The target is an unannotated protein from a freshwater metagenome, or possibly one domain of it.

Target sequence: MVDRMQEEINSFGIPANKVHDVLTLASVIQKEARIKEDFYKVSRTFLNRIADGMHLQSDATVSYGVGGNTVSTSRADRANNNGYNTYLHAGLPVGPISAPGSVAIDAALHPAAGKWLYFCTINLETGETVFSDTYAQHEKAVALWQAWMKDHPGYE

Starting minibinder sequence: MTYSERKRAEMRKYIKEEMAALDRYKKTGSEADKKLYEKMKRKAIDTLFEMSAYYDENGKRYQ

Here is the predicted structure of the unmutated complex.
Amino acid sequence: MVDRMQEEINSFGIPANKVHDVLTLASVIQKEARIKEDFYKVSRTFLNRIADGMHLQSDATVSYGVGGNTVSTSRADRANNNGYNTYLHAGLPVGPISAPGSVAIDAALHPAAGKWLYFCTINLETGETVFSDTYAQHEKAVALWQAWMKDHPGYE
Amino acid sequence: MTYSERKRAEMRKYIKEEMAALDRYKKTGSEADKKLYEKMKRKAIDTLFEMSAYYDENGKRYQ
């Protein structure tokens, strides 16, 4: 793992003093996206959030910080004050939460163009994800996800 | 302004310039605007990583 990761990092030409932060961002992208094109949109969404002072609010970072592996978290998990908790802290978590693949690293360095601040995977079988500029648009995507979950009650 | 507030303002400025340059490039094909788009995108990304070095291990921001 470490030797393979170092080979990936070297191939991107990342300055040594930026490697930790690039891997940290890429590790969150890796946990939030499923479809290749969406990696680049998730990257942009996080860049836009950070620029606006919005918290990333990634369940994966909270789950990692409390020692869990679930994609959803409890209210107590989100209130746990640790350096990975992106509900409580602005910006990136204090370190990587996964071993990112090459697509996630590339996406961290080359975000897609867009004004998105929100995203919601609306079909958990296909991974279809809606990217939204506003909370109101995001609420409509959440309603689609909720309808999908009703139609697929055994899915988690 | 705090360090973090100044860096976010820089990021927003770079992103605004990036998007404007991309819009012009899409309309005109200007190579200068394509290069400006790429330059401003890189500046925004670099500022994100520069700002990230200001967190301690508990996620508290150095101010």

All structures and outcomes here come from a structural model and, however plausible, have not been checked by experiment.

The first round changes Arg8 to His in the binder's first helix, and the mutation is computed to be strongly unfavorable. Arg8 packs against the target's Ile50 and Ala51. Histidine keeps the Ala51 contact but trades packing on Ile50 for a hydrogen bond to its backbone, while binder Tyr55 gains a hydrogen bond to the backbone of target Leu92. These bonds apparently do not make up for losing arginine's long, flexible side chain. The starting design remains the reference, the best design so far.

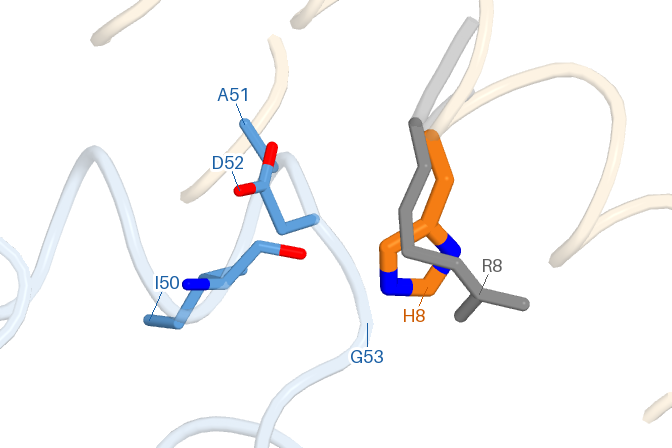
Arg8 to His beside target Ile50, Ala51, Asp52 and Gly53, with the old side chain gray, the new one orange and target residues blue. In every panel, a dashed line is a polar contact in that particular model; the discussion ignores those that don't recur across predictions.

Next, Arg12 to Met in the first helix is paired with Glu57 to Tyr in a loop, and the variant ranks far lower. Arg12 packs on the target's Ala51 and hydrogen-bonds to its backbone. Methionine packs on Ala51 and Asp52, but its side chain cannot donate that bond. Position 57 has no lasting contact with the target in either form. The lost bond is a plausible cause, though the mutations are not tested separately. Neither is kept.

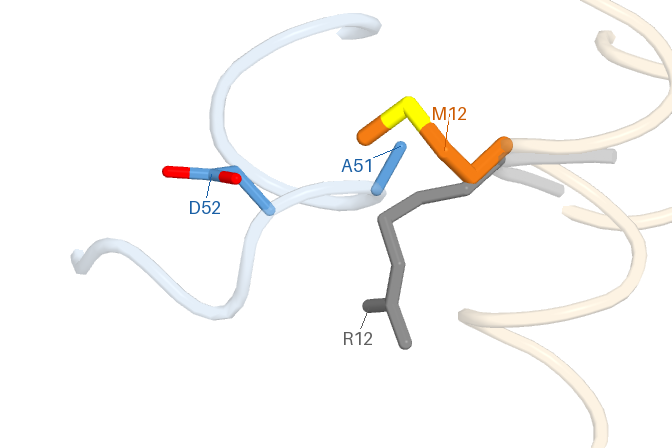
Arg12 to Met, shown with target Ala51 and Asp52.

Met19 to Leu in the first helix, together with Tyr62 to Trp in the C-terminal loop, comes out ahead in the prediction. Methionine packs on the target's Ala113, and leucine adds Lys115. Tyr62 has no settled place on the target, whereas tryptophan lies against Ile50, Ala90, Gly91 and Leu92. Its broad indole ring probably suits this nonpolar patch and may anchor the binder's tail. The credit cannot be divided between the mutations, and both enter the new reference.

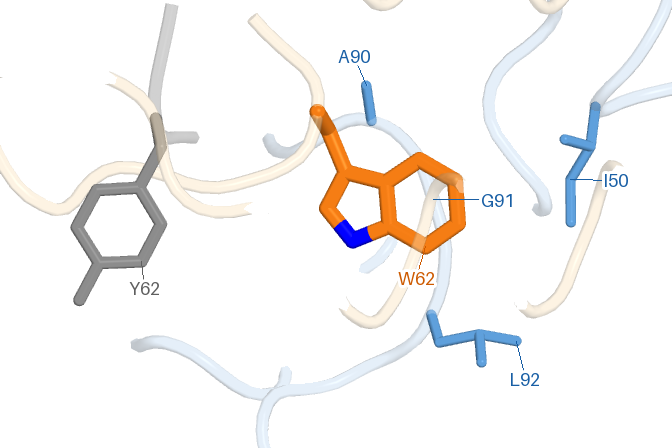
Tyr62 to Trp near target Ile50, Ala90, Gly91 and Leu92, with the old binder laid onto the new pose.

Changing Ile15 to His in the first helix gives a large predicted loss. Isoleucine makes a hydrophobic contact with the target's Leu47. Histidine touches Leu47, Asn48 and Ala51 and hydrogen-bonds to Asn48, but the binder shifts. Its Asp23 gains a salt bridge to target Lys115, and its Phe49 and Glu50 reach Ala108 and Lys18, respectively. Meanwhile, binder Arg8 stops packing on Ile50 and Ala51, and Arg12 stops packing on Ala51. The polar ring seems to be accommodated at the expense of these existing contacts, and Ile15 stays.

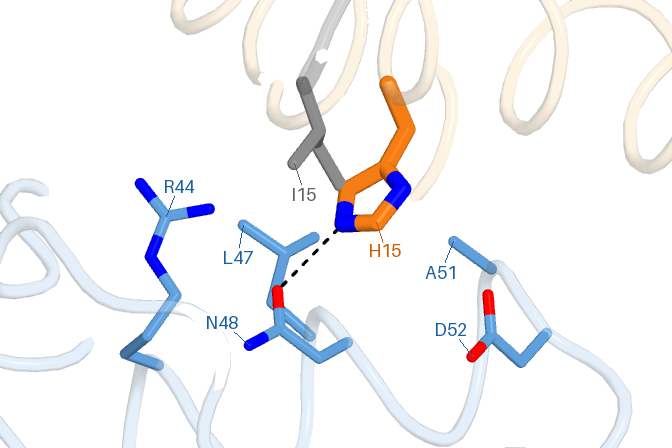
Ile15 to His among target Arg44, Leu47, Asn48, Ala51 and Asp52.

Arg8 to Gln, in the first helix, is expected to hurt. In the current reference, arginine lies across the target's Ile50, Ala51 and Gly53, while glutamine touches only Ala51. The shorter, neutral side chain likely covers too little of this surface, and the reference is unchanged.

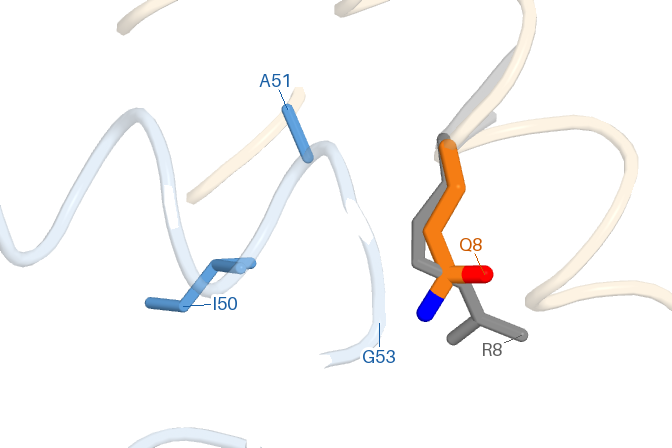
Arg8 to Gln, shown with target Ile50, Ala51 and Gly53.

The following round applies Arg8 to His to the reference carrying Leu19 and Trp62, and it comes out far behind in the prediction. Histidine again touches the target's Ala51 and hydrogen-bonds to the Ile50 backbone, giving up arginine's packing on Ile50 and Gly53. Both replacements tried here are shorter and lack a permanent positive charge, so reach or charge may matter. The contacts do not explain why histidine fares worse than glutamine. Arg8 is retained.

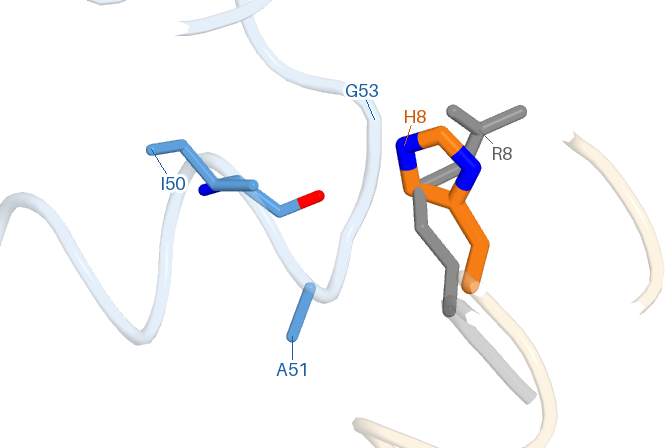
Arg8 to His beside target Ile50, Ala51 and Gly53.

With Glu18 to Arg in the first helix, the design ranks far lower. Glu18 forms a salt bridge with the target's Arg44, and the variant cannot be placed reliably on the target. Reversing the charge removes that pairing and would bring like charges together, a likely reason for the loss. Glutamate stays.

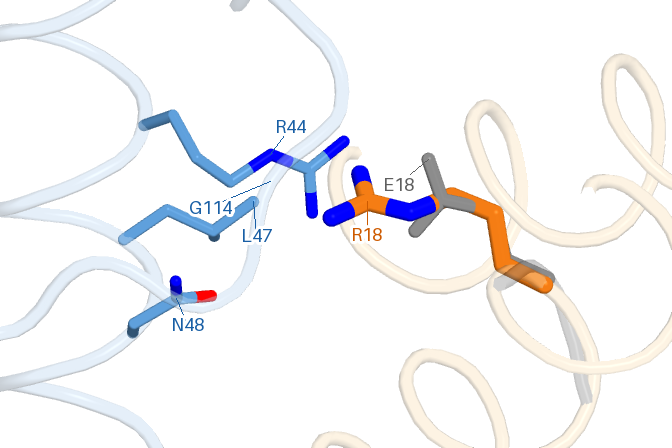
Glu18 to Arg near target Arg44, Leu47, Asn48 and Gly114, with the variant laid onto the earlier pose.

Leu19 to Ile in the first helix and Leu48 to Tyr in the second are together computed to be very unfavorable. Isoleucine keeps the contact with target Lys115 but loses Ala113. Tyrosine preserves leucine's packing on Leu47 and Ile50 and extends to Leu25, while binder Met51 and Ser52 pick up target Ile50 and Leu92, respectively. Despite the added contacts, the bulky, hydroxyl-bearing ring may fit this hydrophobic site poorly, or isoleucine's branching near the backbone may be at fault. Both leucines remain.

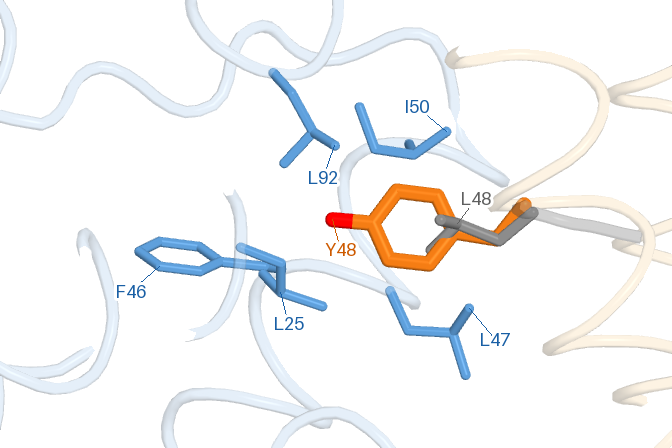
Leu48 to Tyr among target Leu25, Phe46, Leu47, Ile50 and Leu92.

Ile45 to Phe, in the second helix, brings a large predicted loss. Isoleucine rests against the target's Pro111, and with phenylalanine the model finds no dependable arrangement of the complex. Both residues are hydrophobic, which points to size or shape: the rigid ring may not fit here. The mutation is dropped.

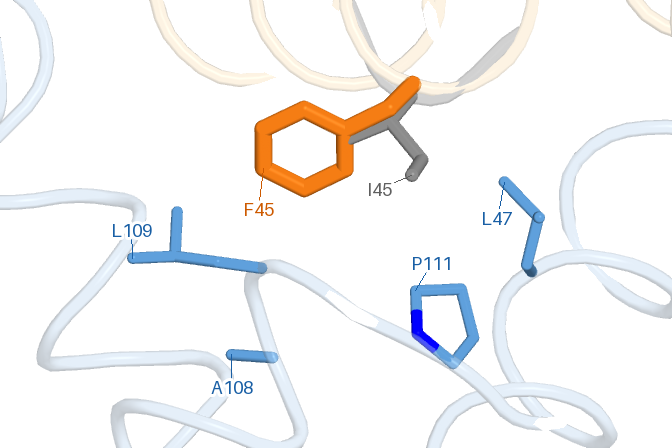
Ile45 to Phe near target Leu47, Ala108, Leu109 and Pro111, with the variant laid onto the earlier pose.

Leu22 to Tyr, in the first helix, is computed to be favorable. Leucine only grazes the target's Ala113, while tyrosine packs against it. The longer side chain probably closes a gap, offering a flat aromatic face to the alanine's methyl group. Tyr22 joins Leu19 and Trp62 in the new reference.

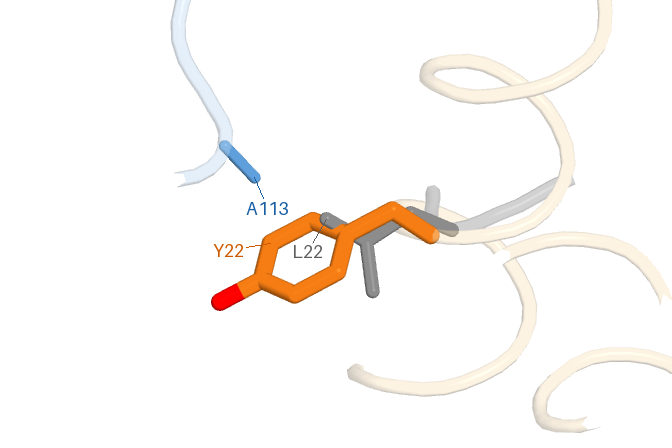
Leu22 to Tyr beside target Ala113.

Lys41 to Gln, in the second helix, leaves the prediction about level. Lysine just brushes the target's Arg44 and Pro111. Glutamine packs on Pro111 and hydrogen-bonds to its backbone. The new bond may do little more than replace one made with water, and Lys41 stays.

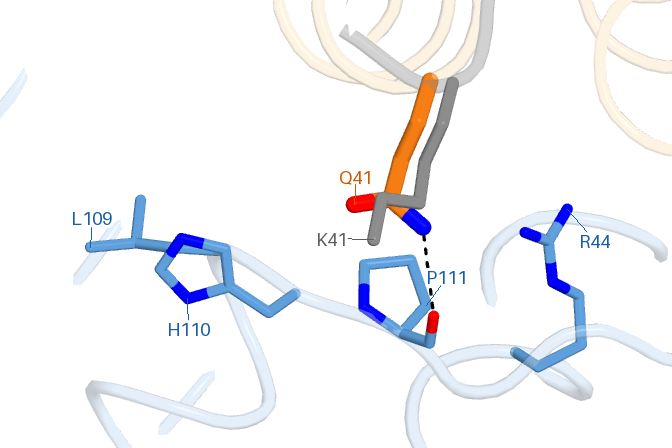
Lys41 to Gln, shown with target Arg44, Leu109, His110 and Pro111.

After Ser52 to Ala in the second helix, the design ranks about the same. Serine both touches and hydrogen-bonds to the target's Asp21, and alanine keeps only the packing. The hydroxyl thus seems dispensable, although alanine's preference for helices could offset a small loss. The reference keeps serine.

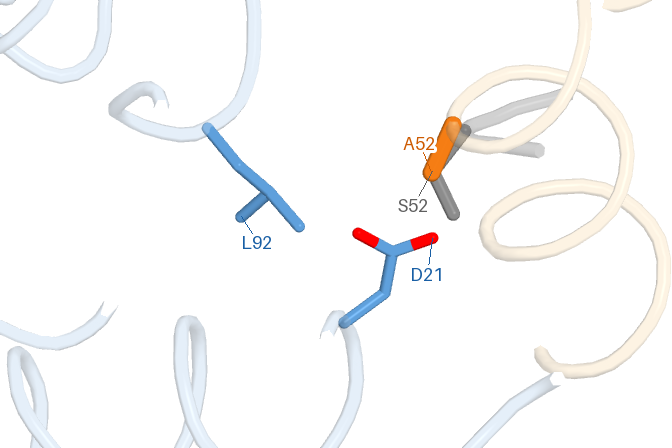
Ser52 to Ala near target Asp21 and Leu92.

Arg42 to Lys, in the second helix, is computed to be roughly neutral. Arginine hydrogen-bonds to the backbone of target Leu109, whereas lysine keeps the charge but makes no persistent contact. That bond appears to contribute little, and the mutation is not carried forward.

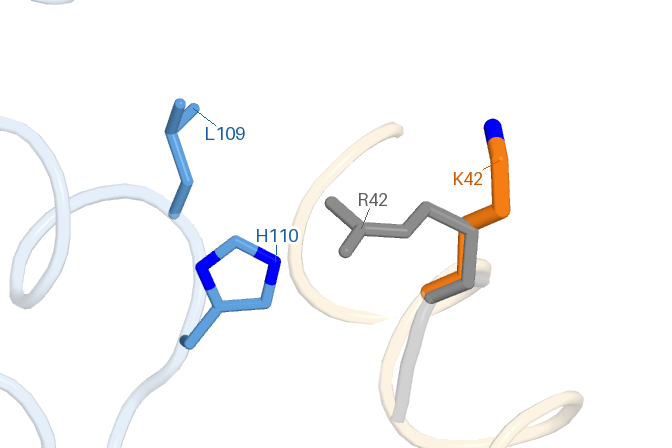
Arg42 to Lys beside target Leu109 and His110.

Combining Leu48 to Pro in the second helix with Trp62 to Phe in the C-terminal loop is expected to hurt badly. In the reference, Leu48 packs on the target's Leu47 and Ile50, and Trp62 covers Ala90, Gly91 and Leu92. The variant has no convincing position on the target. Proline lacks the backbone NH used in helical hydrogen bonding and could distort the helix, while phenylalanine offers less surface than tryptophan. Either or both may be responsible, and neither is adopted.

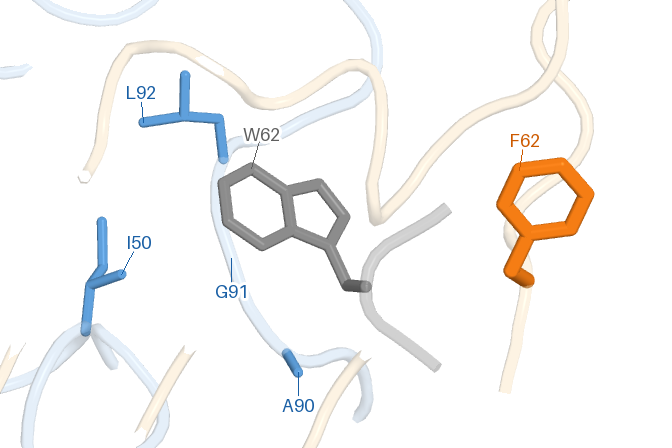
Trp62 to Phe near target Ile50, Ala90, Gly91 and Leu92, with the variant laid onto the earlier pose.

Phe49 to Leu, in the second helix, yields no clear predicted gain or loss. Phenylalanine packs on the target's Lys18, Asp21, Val22 and Leu25, and leucine reaches all but Leu25. Binder Ile45 gains packing on target Leu109 as Arg42 loses its hydrogen bond there. A sizeable hydrophobic side chain seems sufficient, with no need for a ring. Phe49 remains.

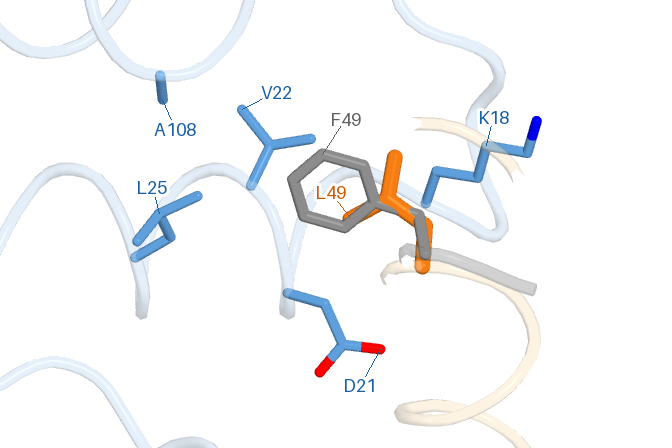
Phe49 to Leu among target Lys18, Asp21, Val22, Leu25 and Ala108.

Thr2 to Ser in the N-terminal loop, with Leu19 to Asn in the first helix, comes out behind in the prediction. Neither residue at position 2 holds a contact with the target. Asparagine still touches target Lys115 but loses Ala113, as isoleucine does. Binder Asp23 gains a salt bridge to Lys115, and the binder's Ala53 backbone hydrogen-bonds to target Asp21. However, binder Met11 and Ile15 lose Leu47, and Trp62 loses Ala90. Trading nonpolar packing for polar contacts may explain the result, though Asn19 is not tested alone. Both mutations are dropped.

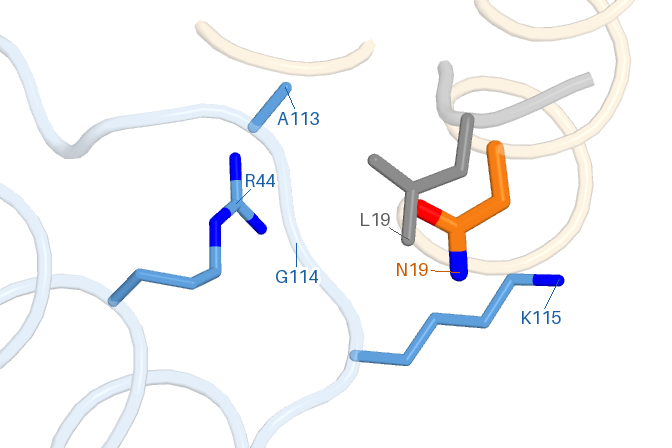
Leu19 to Asn, shown with target Arg44, Ala113, Gly114 and Lys115.

The best design overall carries Met19 to Leu, Leu22 to Tyr and Tyr62 to Trp. It ranks far higher than the starting design, and its interface is predicted with confidence.

Final sequence: MTYSERKRAEMRKYIKEELAAYDRYKKTGSEADKKLYEKMKRKAIDTLFEMSAYYDENGKRWQ

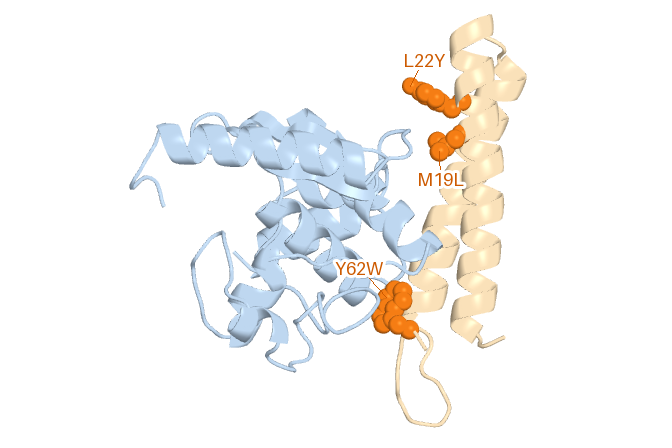
The final complex, with the target pale blue, the binder pale orange and the side chains that differ from the start as orange spheres.

For this target, the predictions favor nonpolar packing around its Leu47, Ile50 and Ala51, supplied by binder Met11, Ile15 and Leu48, with the compact Ile45 against target Pro111. Beside this core, they favor binder Arg8 lying over Ala51 and Gly53, Arg12 bonding to the Ala51 backbone, and an acidic residue at position 18 facing Arg44. Further out, they favor binder Leu19 and Tyr22 on target Ala113, and Trp62 on the loop from Ala90 to Leu92. The evidence for Arg12, Leu19, Leu48 and Trp62 comes only from paired mutations.

Binder position 49 accepts phenylalanine or leucine against target Val22, and the hydrogen bonds from positions 41, 42 and 52 appear optional. The predictions argue against shortening Arg8, placing a polar ring at 15, reversing the charge at 18 or enlarging 45 to phenylalanine. Less directly, they discourage tyrosine or proline at 48, and replacements at 19 that give up Ala113. Added hydrogen bonds bring no predicted gain in these rounds, so preserving the nonpolar fit and extending it at the edges looks the more promising route.